Interviewer: The target is a GST N-terminal domain-containing protein from unclassified Candidatus Omnitrophota.

Target sequence: MLELFHFEDCPYCQKVRRKLEALDVSYLSHPSPGGSIKREFLNRFMPDLQFPLLVDVEKNIFMFESDDICNYLEKTYAKSK

Starting antibody Fv, with heavy (H:) and light (L:) chains each numbered sequentially: VH: QVQLVQSGGGVVQPGRSLKLSCLASGYNFNLTSMNWVKQRPGRGLEWIGRISSYDDETHYNQDFKDRFTISRDKSKNTLYLQMNSLRPEDTAVYYCARLTDDDKQDWGQGTLVTVSS VL: DIQMTQSPSTLSASVGDRVTITCKASENIDGFLSWYQQKPGKAPKLLIYGASSLATGVPSRFSGSGSGTDFTLTISSLQPDDFATYYCGQEFDEPRTFGQGTKVEVK

In silico complex, binder last:
Amino acid sequence: MLELFHFEDCPYCQKVRRKLEALDVSYLSHPSPGGSIKREFLNRFMPDLQFPLLVDVEKNIFMFESDDICNYLEKTYAKSK
Amino acid sequence: QVQLVQSGGGVVQPGRSLKLSCLASGYNFNLTSMNWVKQRPGRGLEWIGRISSYDDETHYNQDFKDRFTISRDKSKNTLYLQMNSLRPEDTAVYYCARLTDDDKQDWGQGTLVTVSS
Amino acid sequence: DIQMTQSPSTLSASVGDRVTITCKASENIDGFLSWYQQKPGKAPKLLIYGASSLATGVPSRFSGSGSGTDFTLTISSLQPDDFATYYCGQEFDEPRTFGQGTKVEVK
């Protein structure tokens, strides 16, 4: 299960959303704009929180930074169809 | 407070090597991509490359790929730039930087490297 | 590689002036454009990210606009602290590339 914490006005989140679309990969969307309960909750548990945040539950991985997320998605899911 | 403290610069002759260091504190260094940026006088900023946040994969500007190597020691919170076969055009200030997707960017103080015969 | 071209290279201005600096990308970079301020002997400081988002702690007189290939940094009323060199940088594709800089100096 892939989960993406993101918000609409974030161009870096859009880079990740476009990669997921190109790879035809489904994910759980967590809209997390500034001031949201989700962002406040995450800030309590994750130092240096930034968006986009990808969580890959099956691989027990979370990561920030859109370029690294896109590279991870390409390496991990480009061959699985 | 995030701090990036650089060291290892100096004056060297062409053809020699240098290894620059960047000591990081105040954030999770092990979960963050780290970058090196070159600035020659009058030439602006030039991205050298980065080391990936989760698997330490390196990505380079093609102009530097054959002579420069980025690495880090996660146990020492230290980023490195190994510079080999130095040329006069490598004379510059070199910055280490945390360049995130948002406003959480931090730059080291810069390290001057001078390559002269 | 994506080339970034800034205009002007040098700009003379007085305190209180509205200052506009432009940055043009050689190909579409969507909104993946940052603006930096740099003073002599100092590292660059992030002003604007995502083309138009103001970085934390940056005065509201700074604003960014544009998308695609054409971008603008505006200082609505220049202050003495704003005399510096400004760079745009793109993070759409690697290698990250920067404009050649715009020096804003006292008229």

Designer: All structures and binding effects here are computed predictions, not measurements.

Interviewer: The first design combines H:p.Asp101Tyr, L:p.Phe32Leu and L:p.Glu91Trp. H:Asp101, in CDR-H3, hydrogen-bonds to target Ser66 and lies against Tyr12 and Glu65. L:Phe32 covers target Pro11, Tyr12 and Lys15, and L:Glu91 hydrogen-bonds to the last two. I claim this beats the parent sequence. Agree?

Designer: Disagree; it is predicted to bind worse. H:Tyr101 touches only target Tyr12, L:Leu32 loses Lys15, and L:Trp91 keeps just a backbone bond to Lys15. Trading polar bonds for bulky rings may be the cost, though the mutations can't be separated.

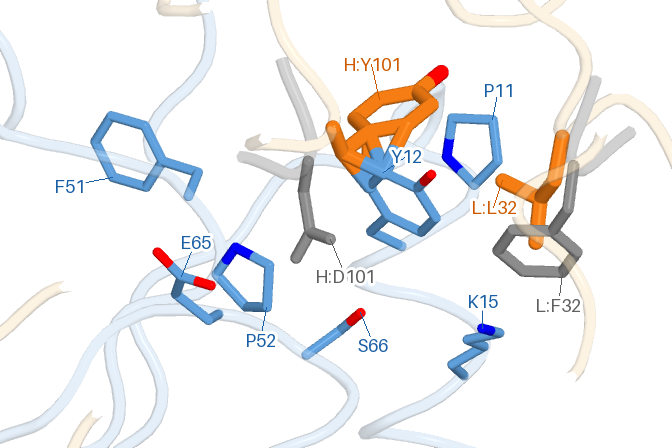
H:p.Asp101Tyr and L:p.Phe32Leu near target Tyr12 and Ser66, with old side chains gray, new ones orange and target residues blue. The close-ups each come from a single predicted structure, whose polar contacts are dashed; the discussion ignores those that don't recur across predictions.

Interviewer: H:Tyr54, in CDR-H2, rests on target Met63, Asp68 and Tyr72. How does H:p.Tyr54Gly rank against the parent sequence?

Designer: Below it in predicted binding. Glycine makes no lasting contact, so the ring probably supplies useful packing on this largely hydrophobic patch.

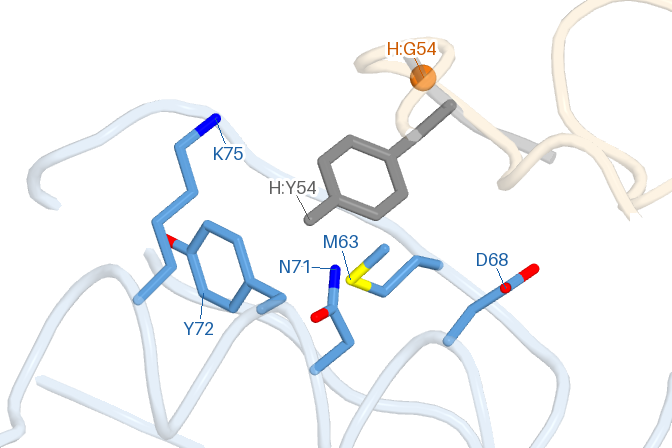
H:p.Tyr54Gly beside target Met63, Asp68 and Tyr72.

Interviewer: H:Tyr27 grazes target Asp48, H:Ser53 hydrogen-bonds to Asp68, and L:Glu91 bonds to Tyr12 and Lys15. Briefly, how do H:p.Tyr27Met, H:p.Ser53Val and L:p.Glu91Asp change binding?

Designer: They erode it in the model. L:Asp91 preserves the glutamate's contacts, but H:Met27 makes none, and H:Val53 lies against target Asp68 without bonding. A branched, greasy group beside that carboxylate is one plausible culprit.

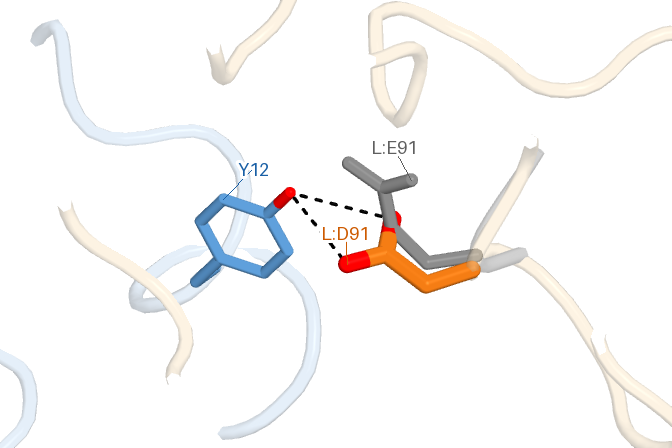
L:p.Glu91Asp beside target Tyr12.

Interviewer: H:Thr100, in CDR-H3, leans on target Gln50. True or false: H:p.Thr100Gly and the parent sequence bind about equally?

Designer: False; the variant is predicted to bind better and becomes the parent sequence. Glycine gives up that contact, but H:Arg98 and H:Lys104 gain salt bridges to target Asp48, and H:Asp102 meets Tyr12. The extra room or flexibility probably lets the loop settle more favorably.

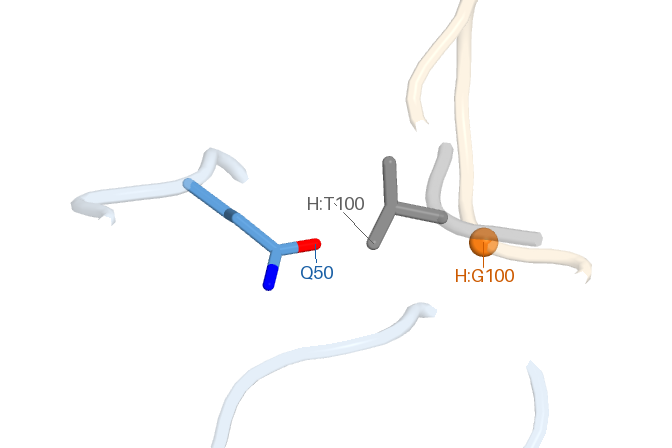
H:p.Thr100Gly beside target Gln50.

Interviewer: Next door, H:Asp101 bonds to the side chain and backbone of target Ser66. What does H:p.Asp101Leu do to affinity?

Designer: It lowers predicted affinity sharply. Leucine contacts only target Tyr12, and the bridge from H:Arg98 to Asp48 disappears too. Ser66 begins a helix, where exposed backbone amides welcome a carboxylate, so in this setting aspartate may anchor the loop.

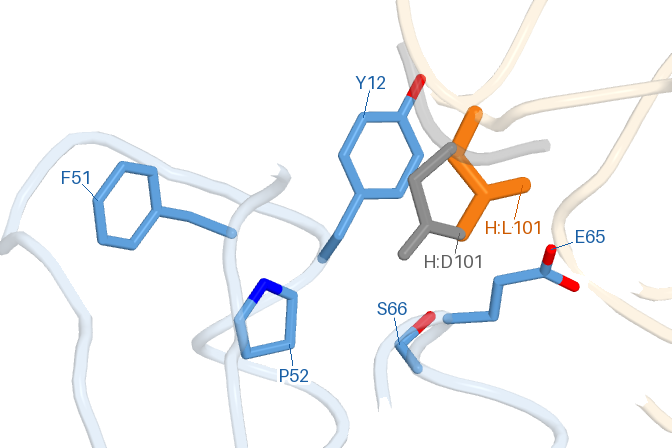
H:p.Asp101Leu among target Tyr12, Glu65 and Ser66.

Interviewer: The backbone of H:Ser33 bonds to target Glu65, H:Asp55 pairs with Lys75, and L:Glu91 bonds to Tyr12. I claim H:p.Ser33Phe, H:p.Asp55Asn and L:p.Glu91Asn make a better binder. Agree?

Designer: Disagree; predicted binding is far worse. H:Phe33 presses against target Glu65, Asp67 and Asp68, H:Asn55 loses Lys75, and L:Asn91 swaps Tyr12 for a backbone bond to Lys15. The bridges to Asp48 also go. Crowding an acidic patch while shedding charge pairs could explain it.

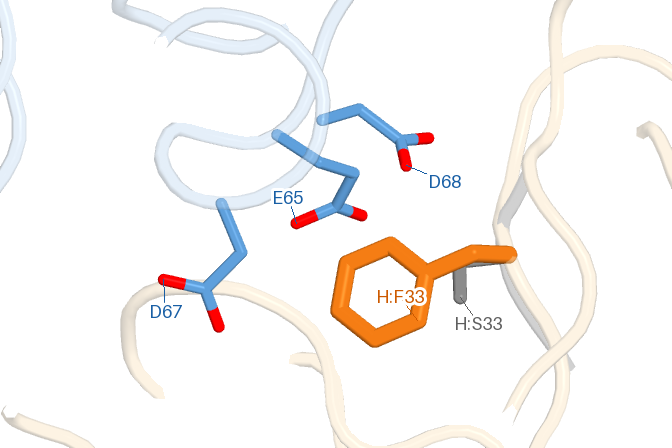
H:p.Ser33Phe beside target Glu65, Asp67 and Asp68.

Interviewer: H:Leu31 sits on target Phe62, framework residue L:Tyr49 skims Tyr12, and L:Glu91 bonds to that same tyrosine. Where do H:p.Leu31Ile, L:p.Tyr49Asn and L:p.Glu91Arg rank?

Designer: Level with the parent sequence in predicted binding, so it stays. H:Ile31 reaches target Phe64 as well, L:Asn49 bonds to Tyr12, and L:Arg91 merely rests against it. L:Arg96 also pairs with target Asp67. Gains and losses may cancel.

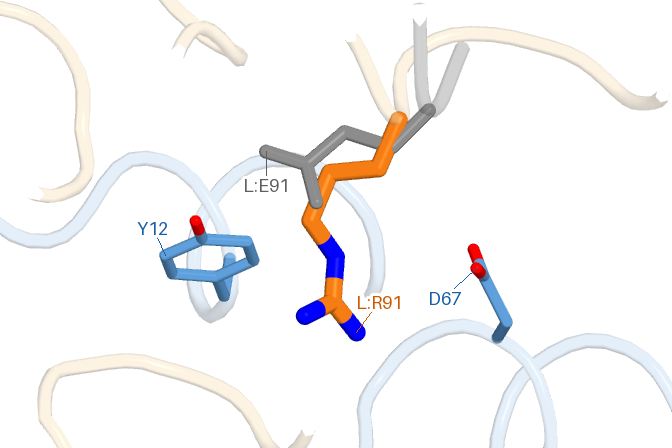
L:p.Glu91Arg near target Tyr12 and Asp67.

Interviewer: H:Arg98 pairs with target Asp48, H:Asp102 lies against Tyr12, and L:Gly50 hardly reaches that ring. How do H:p.Arg98Asn, H:p.Asp102Ser and L:p.Gly50Glu affect binding?

Designer: They weaken it, by prediction. H:Asn98 loses contact, H:Ser102 only brushes target Gln50, and L:Glu50 settles against Pro11 and Tyr12. H:Lys104 also lets go of target Asp48. Abandoning that acid could hurt, as could placing a charge against those rings.

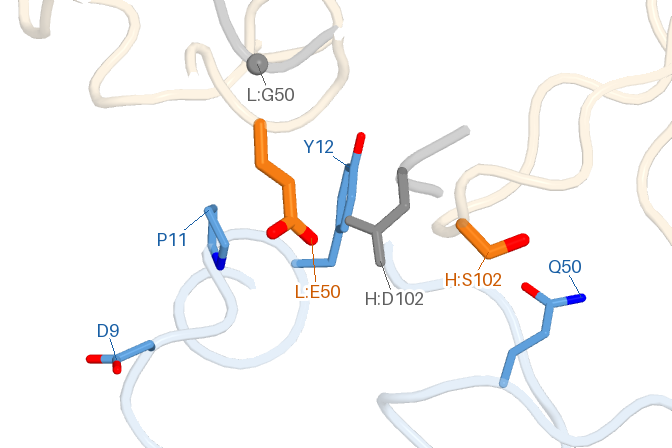
L:p.Gly50Glu and H:p.Asp102Ser near target Pro11, Tyr12 and Gln50.

Interviewer: H:Ser52 grazes target Asp68, while H:Leu99 and L:Gly31 have no stable contact. With H:p.Ser52Ala, H:p.Leu99Ile and L:p.Gly31Arg, binding stays about equal. True or false?

Designer: False; predicted binding improves, and all three enter the parent sequence. L:Arg31, in CDR-L1, pairs with target Asp9 and lies over Pro11, while the heavy-chain replacements add no contacts themselves. H:Tyr54 gains target Ile61, and L:Arg96 bridges to Asp67. The longer reach at L:31 may help, but it isn't isolated.

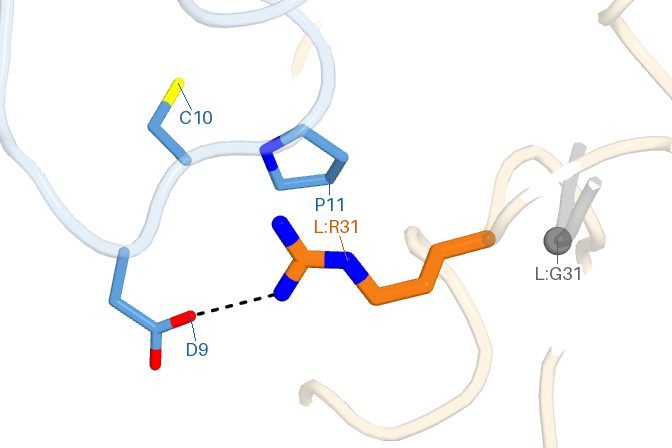
L:p.Gly31Arg beside target Asp9, Cys10 and Pro11.

Interviewer: L:Phe92, in CDR-L3, has no steady partner. What does L:p.Phe92Asp do to affinity?

Designer: Nothing meaningful; predicted affinity holds and the parent sequence stays. Aspartate only skims target Lys15, and an opposite charge without a salt bridge apparently adds little.

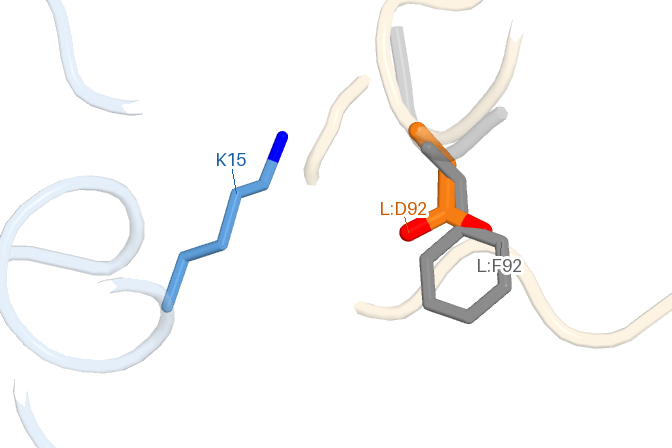
L:p.Phe92Asp near target Lys15.

Interviewer: H:Asp101 holds target Ser66, L:Asp30 pairs with Arg18, and the backbone of L:Glu91 bonds to Lys15. I claim H:p.Asp101Lys, L:p.Asp30Arg and L:p.Glu91Tyr improve binding. Agree?

Designer: Disagree; the prediction is far worse. The model can't place the antibody reliably, so the new contacts are unknown. Losing three acids and introducing positive charges near a helix start and target Arg18 may disrupt the electrostatic match.

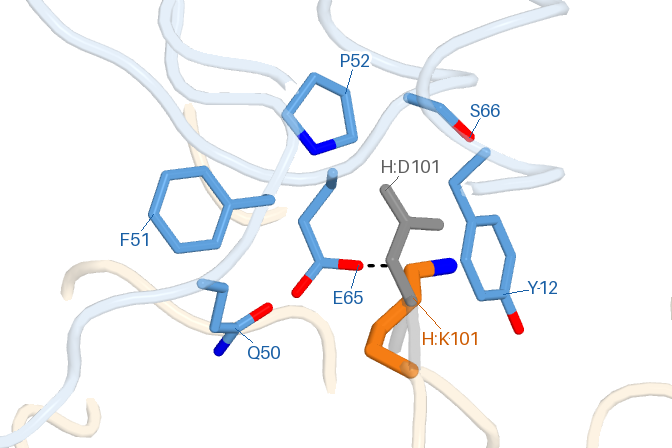
H:p.Asp101Lys with target Tyr12, Glu65 and Ser66.

Interviewer: H:Ala52 brushes target Asp68, H:Ser53 bonds to it through backbone and side chain, and L:Phe32 covers Pro11, Tyr12 and Lys15. How do H:p.Ala52Ser, H:p.Ser53Ala and L:p.Phe32Leu rank?

Designer: Level in predicted binding, so none is kept. H:Ser52 remains marginal, and L:Leu32 covers the same residues as the ring. H:Ala53 retains the backbone bond to target Asp68, and H:Ser33 gains a bond there, perhaps compensating for the missing hydroxyl.

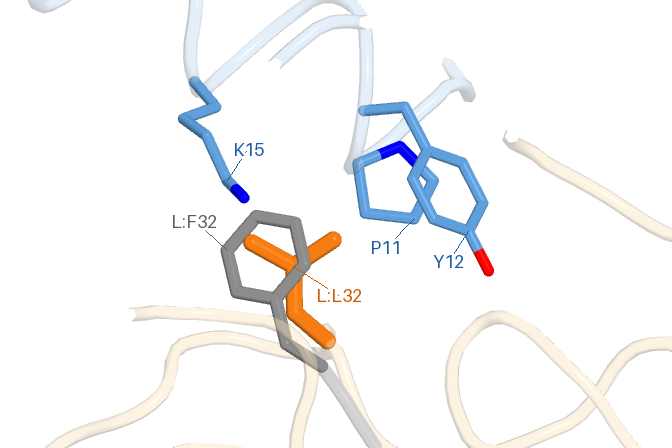
L:p.Phe32Leu against target Pro11, Tyr12 and Lys15.

Interviewer: H:Thr32 lightly touches target Gln50 and Glu65, L:Phe32 sits as before, and L:Glu94 lies close to target Asp67. How do H:p.Thr32Ser, L:p.Phe32Leu and L:p.Glu94Phe change binding?

Designer: They boost it in the model, and all three join the parent sequence. L:Phe94 rests on target Asp67, L:Leu32 keeps its predecessor's contacts, and H:Ser32 just grazes Glu65. H:Arg50 gains a bridge to target Glu65, while H:Lys104 loses Asp48. Relieving the repulsion between acids is a plausible reason, though untested alone.

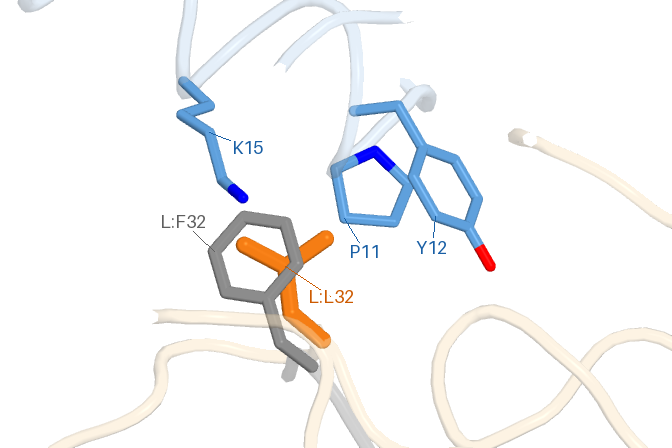
L:p.Phe32Leu with target Pro11, Tyr12 and Lys15.

Interviewer: L:Arg96, in CDR-L3, pairs with target Asp67 but sits near the like charge of Lys15. True or false: L:p.Arg96Thr binds about as well as the parent sequence?

Designer: False; it is expected to bind worse. Threonine makes no stable contact, and H:Asp102 loses a bond to the backbone of target Phe51. The salt bridge seems worth more than the repulsion costs.

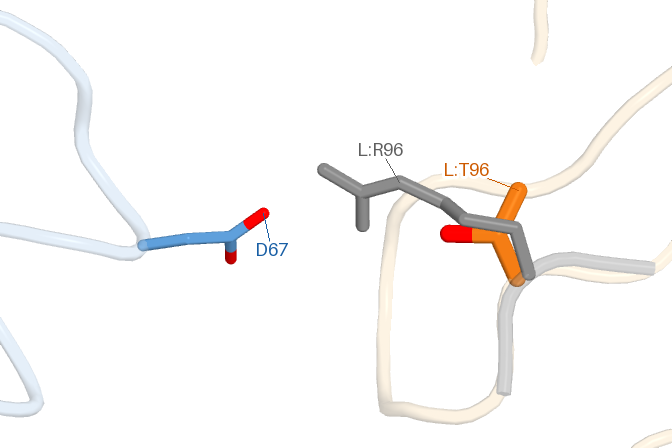
L:p.Arg96Thr near target Asp67.

Interviewer: L:Arg31 pairs with target Asp9 and covers Pro11. What does L:p.Arg31Lys do to affinity?

Designer: Predicted affinity holds steady, and arginine stays. Lysine keeps target Pro11 but loses the bridge to Asp9. That pair therefore looks dispensable; packing or general positive charge may suffice.

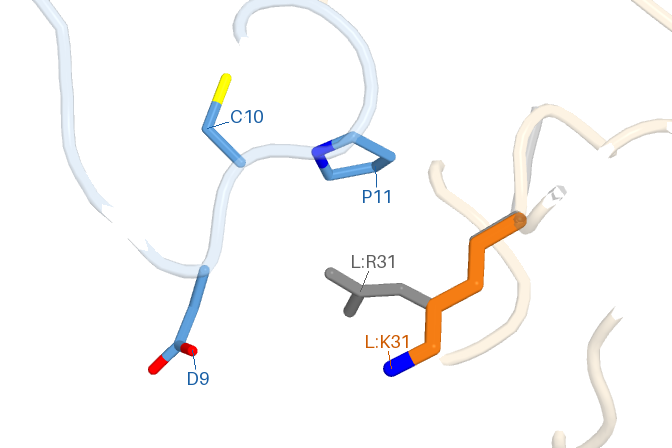
L:p.Arg31Lys beside target Asp9 and Pro11.

Interviewer: H:Ala52 skims target Asp68, H:Lys104 lies against Gln50, and the backbone of L:Gly50 bonds to Tyr12. I claim H:p.Ala52Asn, H:p.Lys104Val and L:p.Gly50Met give a better binder. Agree?

Designer: Disagree; it binds worse in the model. H:Asn52 presses on target Asp68, H:Val104 keeps Gln50, and L:Met50 covers Pro11 and Tyr12 without the backbone bond. L:Tyr49 loses target Tyr12, and H:Asp102 loses Phe51. As with glutamate earlier, a side chain at L:50 may intrude, though both come with other mutations.

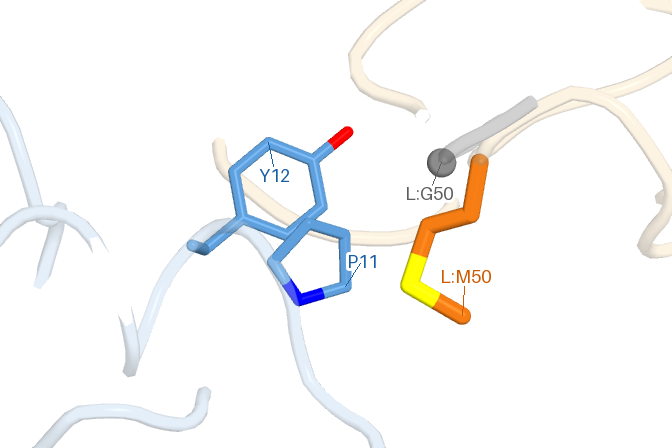
L:p.Gly50Met beside target Pro11 and Tyr12.

Interviewer: H:Asp101 now bonds to target Gln50 as well as Ser66, L:Asp30 pairs with Arg18, and L:Glu91 bonds to Tyr12 and Lys15. Where do H:p.Asp101Leu, L:p.Asp30Tyr and L:p.Glu91Asp rank?

Designer: Level with the parent sequence in predicted binding, so it stays. H:Leu101 loses target Ser66 but touches Glu65 and bonds to Tyr12 through its backbone. L:Tyr30 lies against target Arg18, and L:Asp91 keeps the glutamate's bonds. The contacts don't explain why leucine, so costly earlier, is tolerated here. The aspartate's value seems to depend on the surrounding sequence.

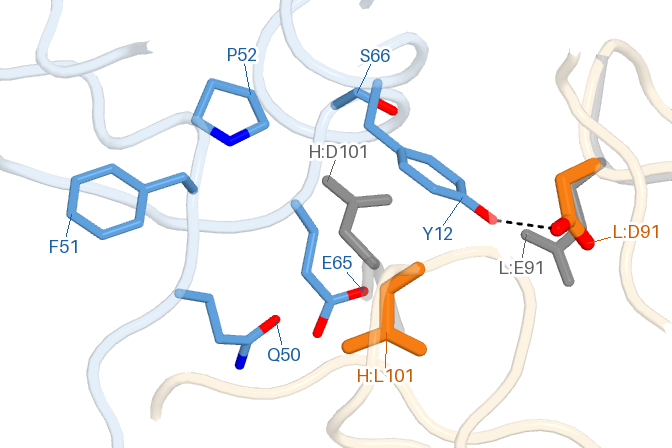
H:p.Asp101Leu and L:p.Glu91Asp near target Tyr12, Glu65 and Ser66.

Interviewer: L:Asp30 still has its salt bridge to target Arg18. How does L:p.Asp30Tyr alone change binding?

Designer: It leaves predicted binding as is, and aspartate stays. Tyrosine rests against target Arg18, and an aromatic ring beside arginine may be a fair exchange for the charge pair.

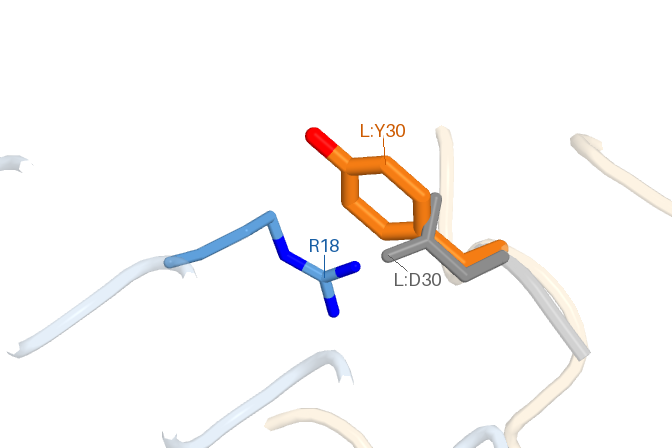
L:p.Asp30Tyr beside target Arg18.

Interviewer: Which design is best overall?

Designer: The one carrying H:p.Thr32Ser, H:p.Ser52Ala, H:p.Leu99Ile, H:p.Thr100Gly, L:p.Gly31Arg, L:p.Phe32Leu and L:p.Glu94Phe. It is predicted to bind far better than the start, with a confidently modelled interface.

Its sequence: VH: QVQLVQSGGGVVQPGRSLKLSCLASGYNFNLSSMNWVKQRPGRGLEWIGRIASYDDETHYNQDFKDRFTISRDKSKNTLYLQMNSLRPEDTAVYYCARIGDDDKQDWGQGTLVTVSS VL: DIQMTQSPSTLSASVGDRVTITCKASENIDRLLSWYQQKPGKAPKLLIYGASSLATGVPSRFSGSGSGTDFTLTISSLQPDDFATYYCGQEFDFPRTFGQGTKVEVK

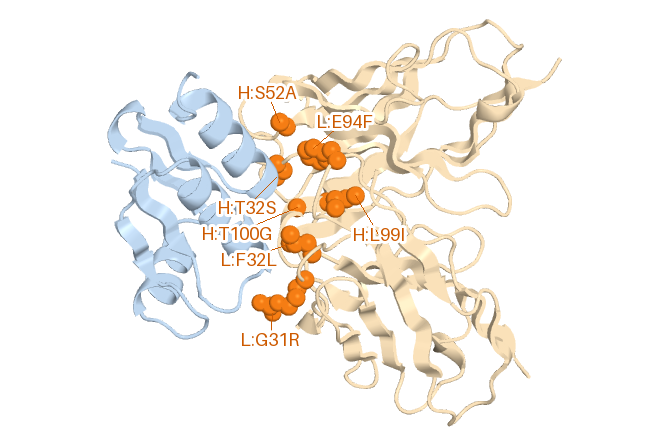
The final complex, with the target pale blue, the binder pale orange and side chains that differ from the start as orange spheres.

Interviewer: What does this target want from a binder?

Designer: The predictions favor positive charges facing its acids: L:Arg96 at target Asp67, H:Arg50 at Glu65 and Asp68, and H:Arg98 at Asp48. Target Lys75 is met by the acids H:Asp55 and H:Glu57. Of these, only L:Arg96 is tested alone. Aspartate at H:101, bonded to target Ser66, is the safest choice, although leucine passes in one setting, and glycine is favored over threonine at H:100.

For packing, they favor the ring of H:Tyr54 on target Ile61, Met63 and Tyr72, an aliphatic residue at H:31 on Phe62, and leucine or phenylalanine at L:32 over Pro11, Tyr12 and Lys15. Arginine or lysine suits L:31, and aspartate or tyrosine suits L:30.

With less certainty, since these mutations come in groups, they favor small residues at H:33, H:52 and H:53, glycine at L:50, and an uncharged residue at L:94. The things to avoid are an acid facing target Asp67, bulk crowding Asp68 or Tyr12, and reversing several of the binder's negative charges at once.